# Side-chain swaps in a minibinder against a Pirellulaceae protein

The target is a carboxypeptidase regulatory-like domain-containing protein from Pirellulaceae, possibly just one domain of it. Its binding site spans strands and adjoining loops, mixing charged, polar and hydrophobic side chains. The binder is a 65-residue miniprotein that meets this surface with two helices.

Target sequence: MLIAAFLSPCLIGCQQQQGPDLATVTGAVMLDGEPLDGATVQFQPKTGRPSYGSTDQAGKYSMKYTLERSGVSLGETVVTIRTRIEDEHGKVMRKEMLPKKYHDQTVLTAVVEDKANVIDFDLQSK

Starting binder: QLSRRAKIIYIYLQIKNNFKREIDRAGKKNKKEKKEIEEEMKKFKKAFRKKYPKVFKEDDLYPEQ

The predicted pose of the binder on its target:
Amino acid sequence: MLIAAFLSPCLIGCQQQQGPDLATVTGAVMLDGEPLDGATVQFQPKTGRPSYGSTDQAGKYSMKYTLERSGVSLGETVVTIRTRIEDEHGKVMRKEMLPKKYHDQTVLTAVVEDKANVIDFDLQSK
Amino acid sequence: QLSRRAKIIYIYLQIKNNFKREIDRAGKKNKKEKKEIEEEMKKFKKAFRKKYPKVFKEDDLYPEQ
């Protein structure tokens, strides 16, 4: 098959075998002007695996893609932020305190650029 | 308001909740990816138990309210 035999060096090595390009993403989450402690932040790209972070006592978070890779895939992402925590049996250990517009029906988005990204979220409880 | 032990347990549960969500989504479309994420979760649990051996026990994963 001559058409299938286009053996360019780029096809063999460079383009098909690389994982996603990631960029660092950090920032802060505020709720009604106060730092939101213990929230889970998800950045979901259009395709592929999402990244997660959690906020600390100052409301600050850093995104991780895997245990070993930090960051978020480049491009447009849909963002969710939630506070609900469940145990291994599905028992609610911490209730969801955020409106659905930030998680189950999120309106949050971000564009991740090939640089260090600092992205803050100013949320309202109402 | 939360004790140090409770904060550590909540961090563990947050991360475990994230793994469960990813496993459920991958399982619909990509069994290979699901298995890779399950292996990551096992590595996470092992590392967390090693770092916090006095705090972490399965029967003790109920943080203070």
């Amino acid at each position: 098959m001559l058409i299938a035999a286009f053996l360019s060096p780029c096809l063999i090595g460079c383009q098909q075998q690389q994982g996603p390009d990631l960029a660092t993403v950090t920032g802060a989450v505020m709720l009604d002007g106060e730092p939101l402690d213990g929230a889970t932040v998800q950045f979901q790209p259009k395709t592929g695996r999402p990244s997660y972070g959690s906020t600390d006592q100052a409301g600050k978070y850093s995104m991780k893609y895997t245990l070993e890779r930090s960051g978020v895939s480049l491009g447009e992402t849909v963002v969710t932020i939630r506070t609900r925590i469940e145990d291994e049996h599905g028992k609610v250990m911490r209730k969801e305190m955020l409106p659905k517009k930030y998680h189950d029906q999120t309106v949050l988005t971000a564009v991740v650029e090939d640089k260090a990204n600092v992205i803050d979220f100013d949320l309202q409880s109402k | 308001q939360l004790s140090r032990r409770a904060k550590i347990i909540y961090i563990y549960l947050q991360i475990k909740n994230n793994f469960k969500r990813e496993i459920d989504r991958a399982g619909k479309k990509n069994k290979k990816e699901k298995k890779e994420i399950e292996e990551e979760m096992k590595k996470f649990k092992k590392a967390f138990r090693k770092k916090y051996p006095k705090v972490f026990k399965e029967d003790d994963l109920y943080p203070e309210q």

All structures and changes in binding described here are computed, and none has been checked by measurement. Each candidate is made from and compared with the parent, the best design up to that point.

## Candidate 1: R21M and E33W

What R21M and E33W do together is sharply reduce predicted binding. In the parent, binder R21 on helix 1 packs against target R82 despite their like charges, and binder E33 on helix 2 only grazes target R49. The candidate cannot be placed reliably, so its contacts are unknown and neither swap can be singled out.

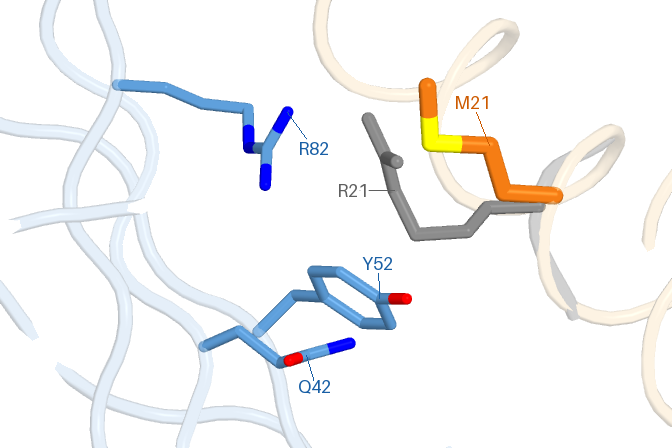
R21M overlaid on the parent's pose near target Q42, Y52 and R82, with the old side chain gray, the new one orange and target residues blue. The close-ups each come from a single predicted structure, whose polar contacts are dashed; a bond that most other predictions lack is treated as absent in the text.

## Candidate 2: I11K

With I11K, the binder's predicted affinity rises. The isoleucine on helix 1 has no lasting contact with the target, whereas lysine hydrogen-bonds to target S54. A long side chain with a polar tip probably suits this position because it can reach the serine hydroxyl. This candidate becomes the parent.

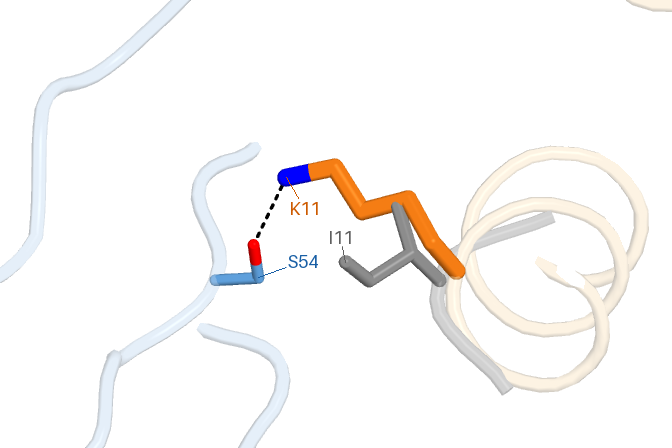
I11K beside target S54.

## Candidate 3: E40A

The modeled complex suggests that E40A greatly loosens binding. Binder E40 on helix 2 forms a salt bridge with target R49, packs against target T66 and L67, and hydrogen-bonds to the L67 backbone. Alanine keeps only a faint touch on L67, apparently lacking both the reach and the charge to hold these loops.

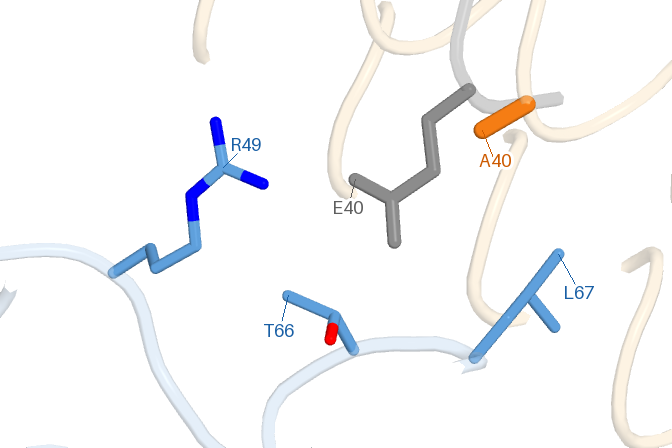
E40A with target R49, T66 and L67.

## Candidate 4: K7R and E22L

Together, K7R and E22L boost predicted binding. Both lie on helix 1. Binder K7 has no stable contact, while arginine forms a salt bridge with target D37 and packs against target Q57. At binder position 22, leucine gives up glutamate's hydrogen bond to target Y52 but packs against target R49 as well as P50 and Y52, whose rings plausibly suit a hydrophobic neighbor. Binder R25 also gains a hydrogen bond to target Q44.

The gain cannot be divided between the swaps. Both join I11K in the new parent.

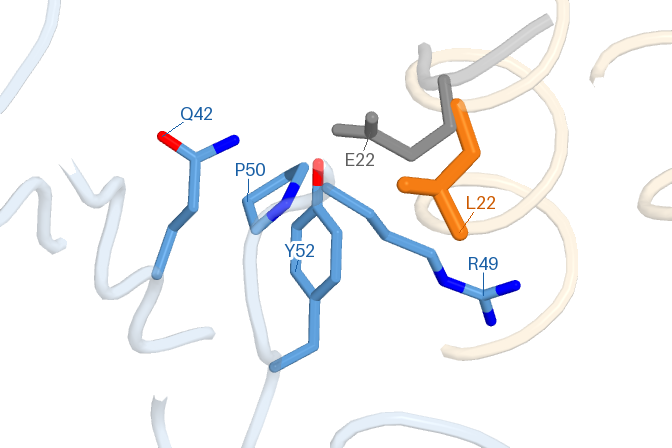
E22L with target Q42, R49, P50 and Y52.

## Candidate 5: E40K and K43Y

When E40K and K43Y modify helix 2, predicted affinity falls steeply. The pair removes the glutamate that bridges to target R49 and replaces a lysine that just brushes target L67. No dependable pose emerges. Repulsion between binder K40 and target R49 is plausible, but the tyrosine's share is unknown.

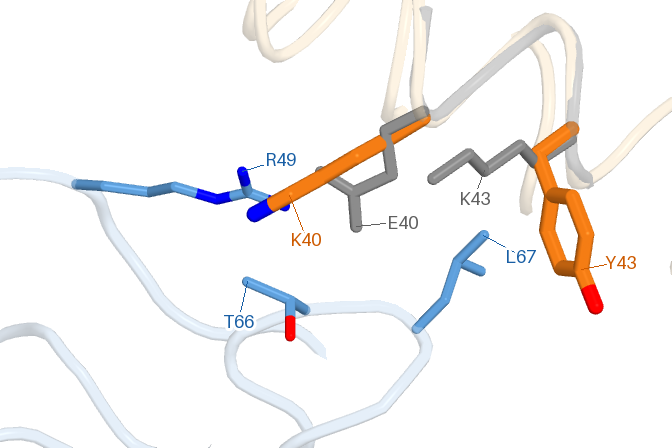
E40K and K43Y overlaid on the parent's pose near target R49, T66 and L67.

## Candidate 6: E40G

Modeling suggests that E40G loosens binding relative to the parent. Glycine retains none of the glutamate's contacts with target R49, T66 and L67, and the binder adopts another pose. The contacts do not explain why this costs less than alanine.

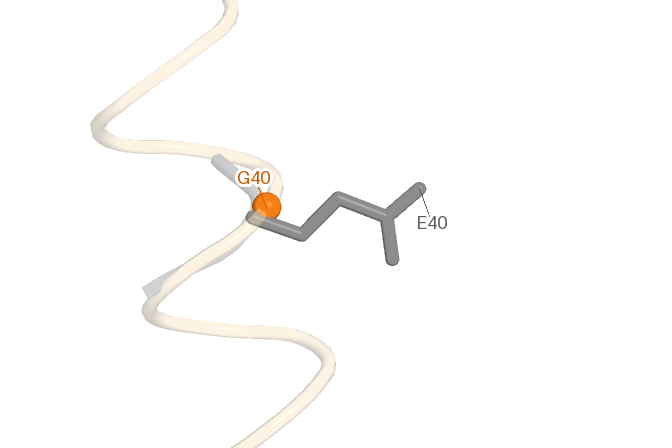
E40G with the parent laid onto the new pose, and no target residue near enough to draw.

## Candidate 7: K16S and N17M

The effect of K16S with N17M is a large reduction in predicted binding. On helix 1, binder K16 forms a salt bridge with target E88, and binder N17 hydrogen-bonds to the backbone of target E86. Serine makes no lasting contact, and methionine lies against target S54, T55 and D56 in an altered pose. Losing both polar links may release the helix from the acidic loop.

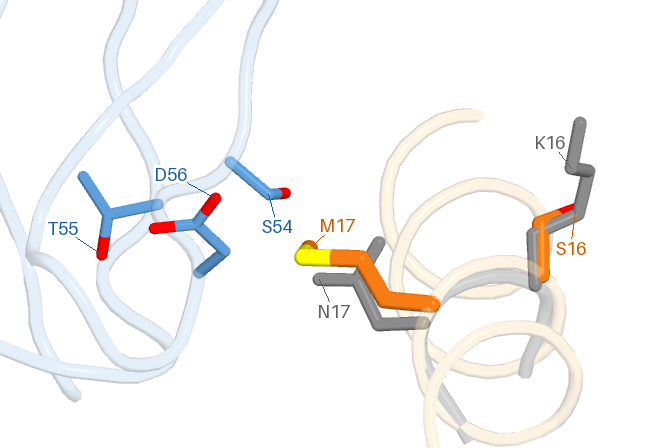
N17M and K16S near target S54, T55 and D56, with the parent laid onto the new pose.

## Candidate 8: N18Q and E33W

With N18Q and E33W, computed affinity falls. Binder N18 on helix 1 packs against target Y52; the longer glutamine keeps this, adds target T40, and hydrogen-bonds to the backbones of target V41 and G53. Binder W33 packs against target G48 and R49, where glutamate hardly reaches.

Despite these and other added contacts, binder R7 loses target D37 and Q57, and binder Q14 loses its bond to the target A39 backbone. The distant losses may outweigh the local gains, though neither swap is isolated.

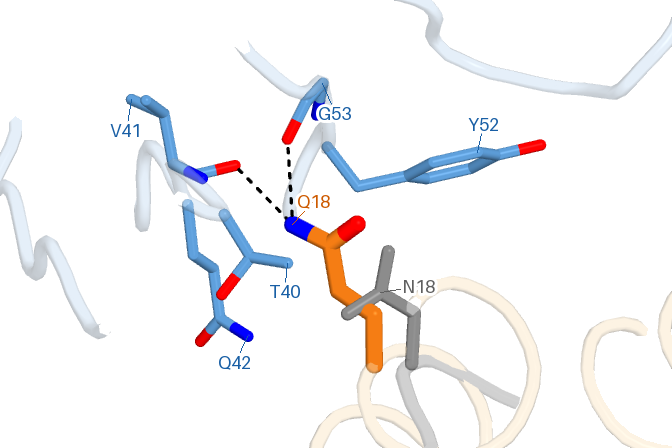
N18Q with target T40, V41, Q42, Y52 and G53.

## Candidate 9: E33R

The model indicates that E33R loosens binding markedly. Binder E33 only skims target R49, yet with arginine there the pose changes and the position has no steady contact. The glutamate may provide a favorable charge near R49, which arginine would reverse and tryptophan would remove.

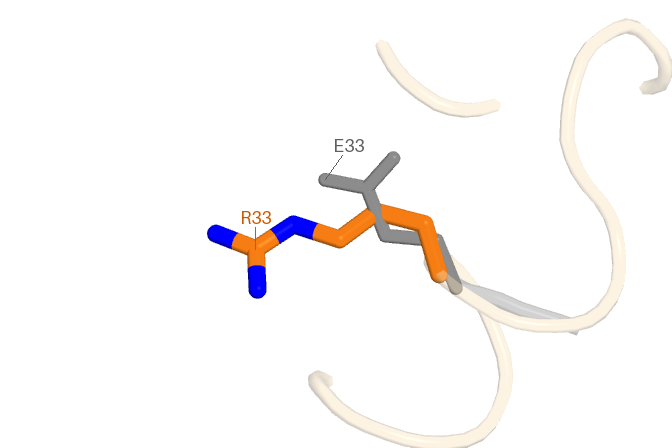
E33R with the parent laid onto the new pose, and no target residue within drawing range.

## Candidate 10: F19I

What F19I does is reduce predicted binding. Binder F19 on helix 1 packs against target L67, a contact that the shorter, branched isoleucine fails to keep. Binder R21 also loses its packing on target Y52. The ring seems to supply the reach this hydrophobic contact needs.

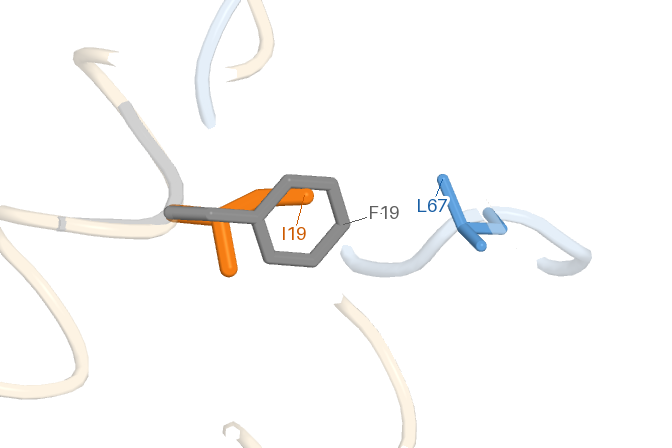
F19I beside target L67.

## Candidate 11: L13I

Through L13I, predicted affinity drops substantially. The leucine on helix 1 packs against target I85 and D87, and isoleucine against I85 and M93 instead. Elsewhere, binder Q14 loses its bond to the target A39 backbone, binder R21 leaves target Y52, and binder P63 leaves target M93. Since the two side chains are isomers, shape is the likely cause: branching next to the backbone may unsettle the helix's fit.

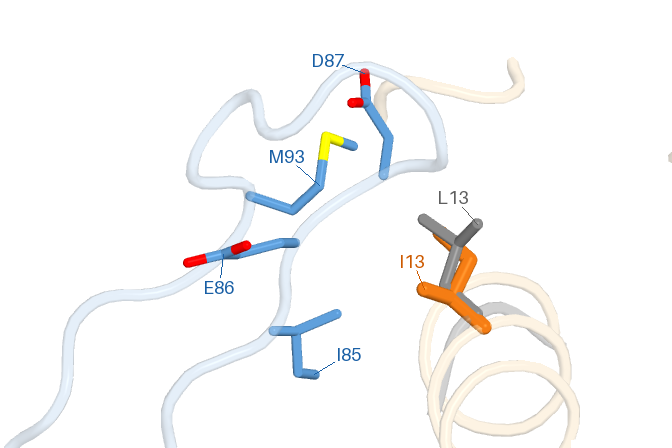
L13I with target I85, E86, D87 and M93.

## Candidate 12: E40Q

The modeled complex points to looser binding with E40Q. Glutamine is about the size of glutamate but uncharged. It holds none of the contacts with target R49, T66 and L67, and the pose changes. This suggests that length and polarity are not enough without the negative charge.

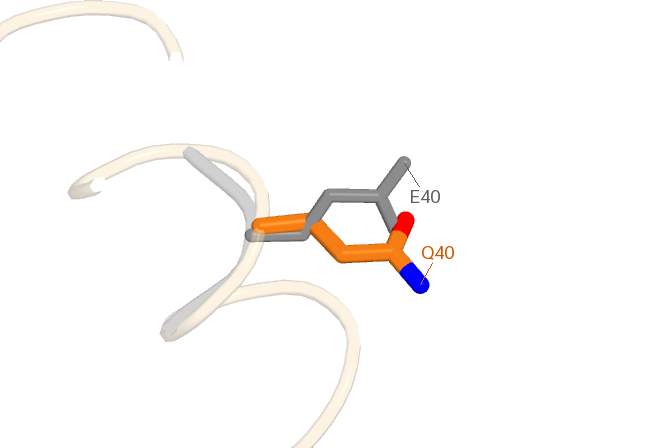
E40Q with the parent laid onto the new pose, and no target residue close enough to show.

## Candidate 13: R7E

R7E cuts predicted binding sharply. The salt bridge to target D37 disappears, packing on target Q57 dwindles to a graze, and binder R21 loses target Y52. An acid facing the aspartate is probably repelled, which supports a positive charge here without showing how much K7R alone contributes.

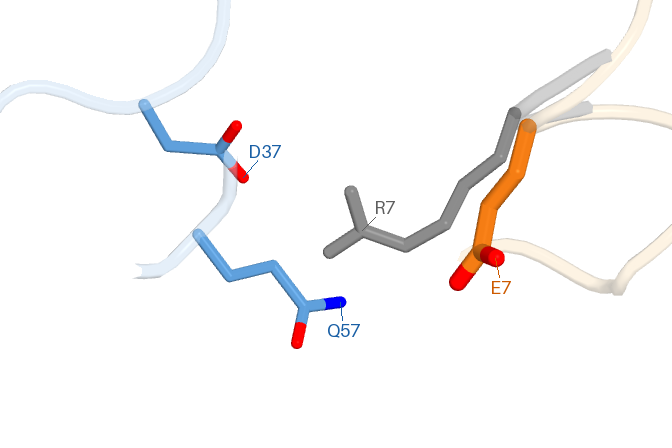
R7E with target D37 and Q57.

## Candidate 14: R7S and E40I

With R7S and E40I, expected affinity falls a long way. The swaps remove the salt bridges to target D37 and R49, one from each helix. In the resulting new pose, binder S7 lightly touches target E86 and D87, and binder I40 has no stable partner. Other swaps at each position are unfavorable alone, so both may contribute.

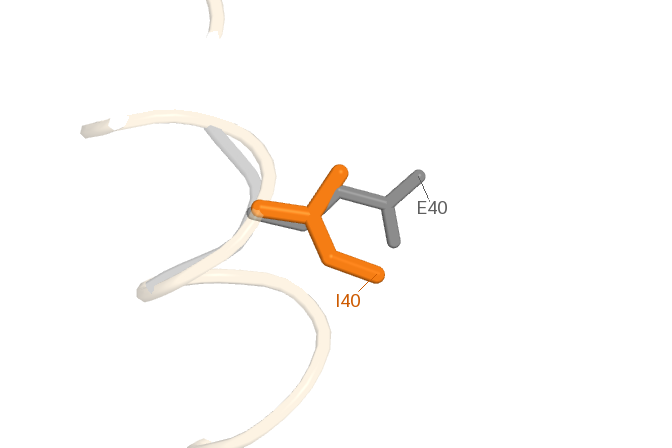
E40I with the parent laid onto the new pose, and no target residue near enough to appear.

## Candidate 15: K16N and N17Y

Modeling suggests that K16N with N17Y loosens binding considerably. Binder N16 scarcely reaches target E88, so the salt bridge is gone. Binder Y17 packs along target R84, I85 and E86 but lacks the hydrogen bond to the E86 backbone.

Binder Y12 gains a hydrogen bond to target E88, but binder L13, R21 and L22 lose target I85, Y52 and R49, respectively. The added packing apparently cannot replace the original polar links and fit.

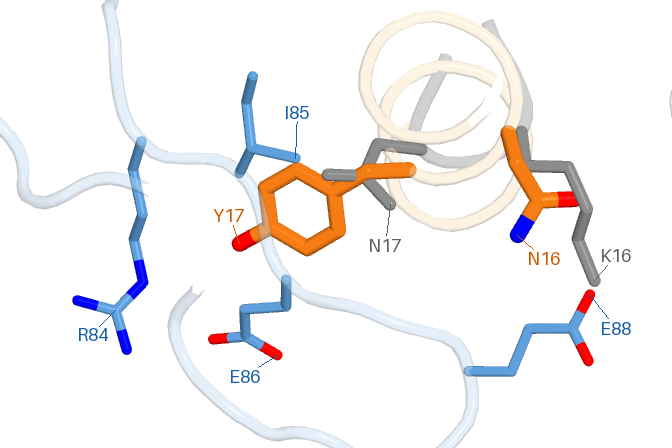
N17Y and K16N with target R84, I85, E86 and E88.

## Candidate 16: N18W

The result of N18W is much weaker predicted binding. Where asparagine packs only on target Y52, tryptophan covers target P50, S51 and Y52 and hydrogen-bonds to target Q42. Binder I15 gains Y52, but binder F19, R21 and L22 lose target L67, Y52 and R49, respectively. As may also happen with glutamine, a larger residue here seems to gain contacts at the expense of others.

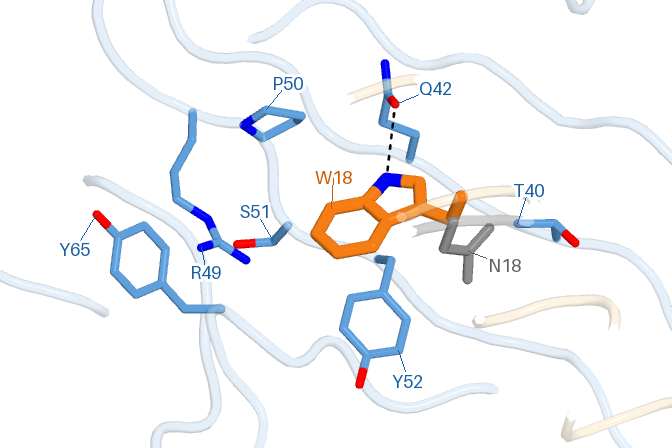
N18W with target T40, Q42, R49, P50, S51, Y52 and Y65.

## Candidate 17: L13S and Q65D

When L13S and Q65D are introduced, computed affinity falls heavily. Binder L13 packs against target I85 and D87, while the C-terminal binder Q65 has no regular contact. Losing the leucine is the likelier cause, but the swaps are not separated and the candidate's pose is too uncertain to interpret.

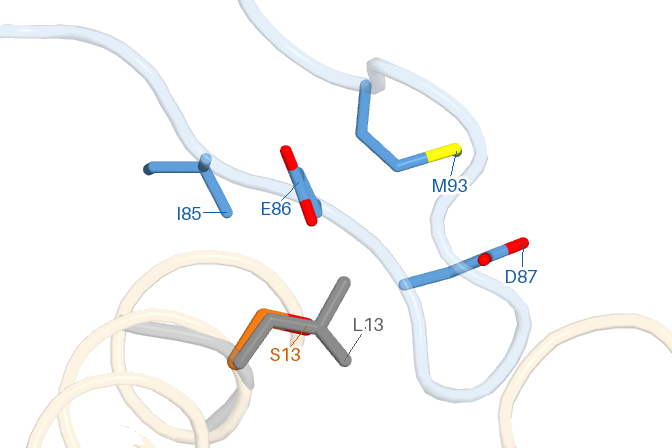
L13S overlaid on the parent's pose near target I85, E86, D87 and M93.

## Candidate 18: N17V and K43M

The model suggests that N17V with K43M greatly weakens binding. Valine's side chain cannot hydrogen-bond to the target E86 backbone and only brushes that residue. Binder M43, like the lysine, hardly meets target L67. Binder Q14, R21 and P63 also lose target A39, Y52 and M93, respectively. Position 17 is the more plausible source, although it is never changed alone.

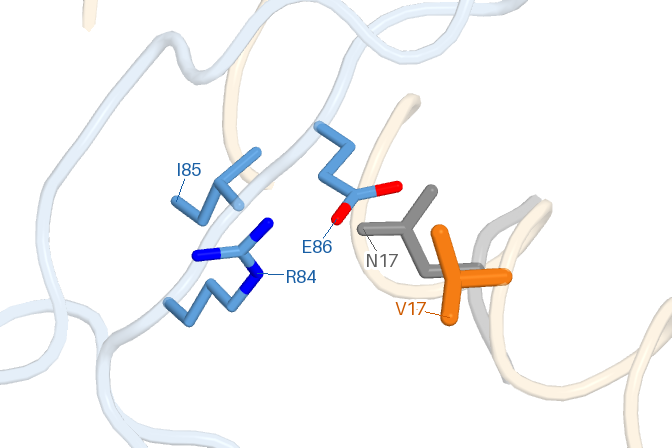
N17V with target R84, I85 and E86.

## The best design

Candidate 4, carrying K7R, I11K and E22L, is the best overall. It is predicted to bind far better than the starting design, with a confidently modeled interface. The hydrogen bond from binder K11 to target S54 is not among its steady contacts, so lysine's role there remains uncertain.

Final binder: QLSRRARIIYKYLQIKNNFKRLIDRAGKKNKKEKKEIEEEMKKFKKAFRKKYPKVFKEDDLYPEQ

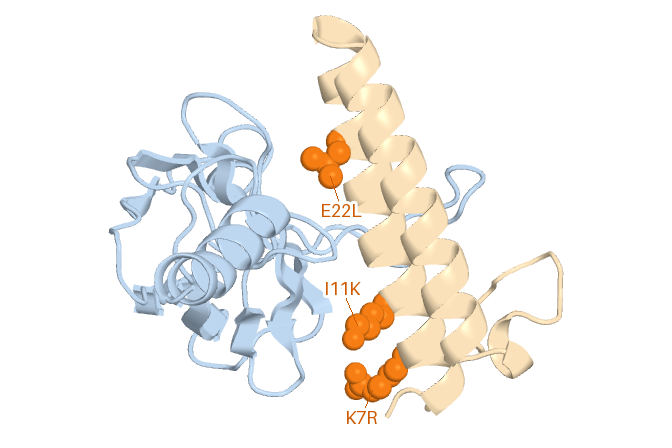
The whole final complex, with the target pale blue, the binder pale orange and side chains that differ from the start as orange spheres.

## What the target wants from a binder

The predictions favor complementary charges across the site: binder R7 against target D37, binder K16 against target E88, and binder E40 against target R49. Position 40 has the most evidence, since no replacement tried matches glutamate. An acid also appears preferable at binder position 33.

Between these charges, the favored design uses amides for hydrogen bonds, with binder Q14 at target G38, A39 and T40, and binder N17 at the target E86 backbone. It keeps a compact N18 against target Y52 and a lysine at position 11. Hydrophobic packing comes from binder L13 on target I85, binder L22 on target P50 and Y52, and binder F19 and F44 on target L67. Support for positions 16, 17 and 22 rests on paired swaps, and positions 14 and 44 are untested.

The predictions disfavor removing or reversing the paired charges, putting isoleucine at binder position 13 or 19, and enlarging position 18. They also caution against bulk that adds local contacts while displacing those elsewhere along the helix.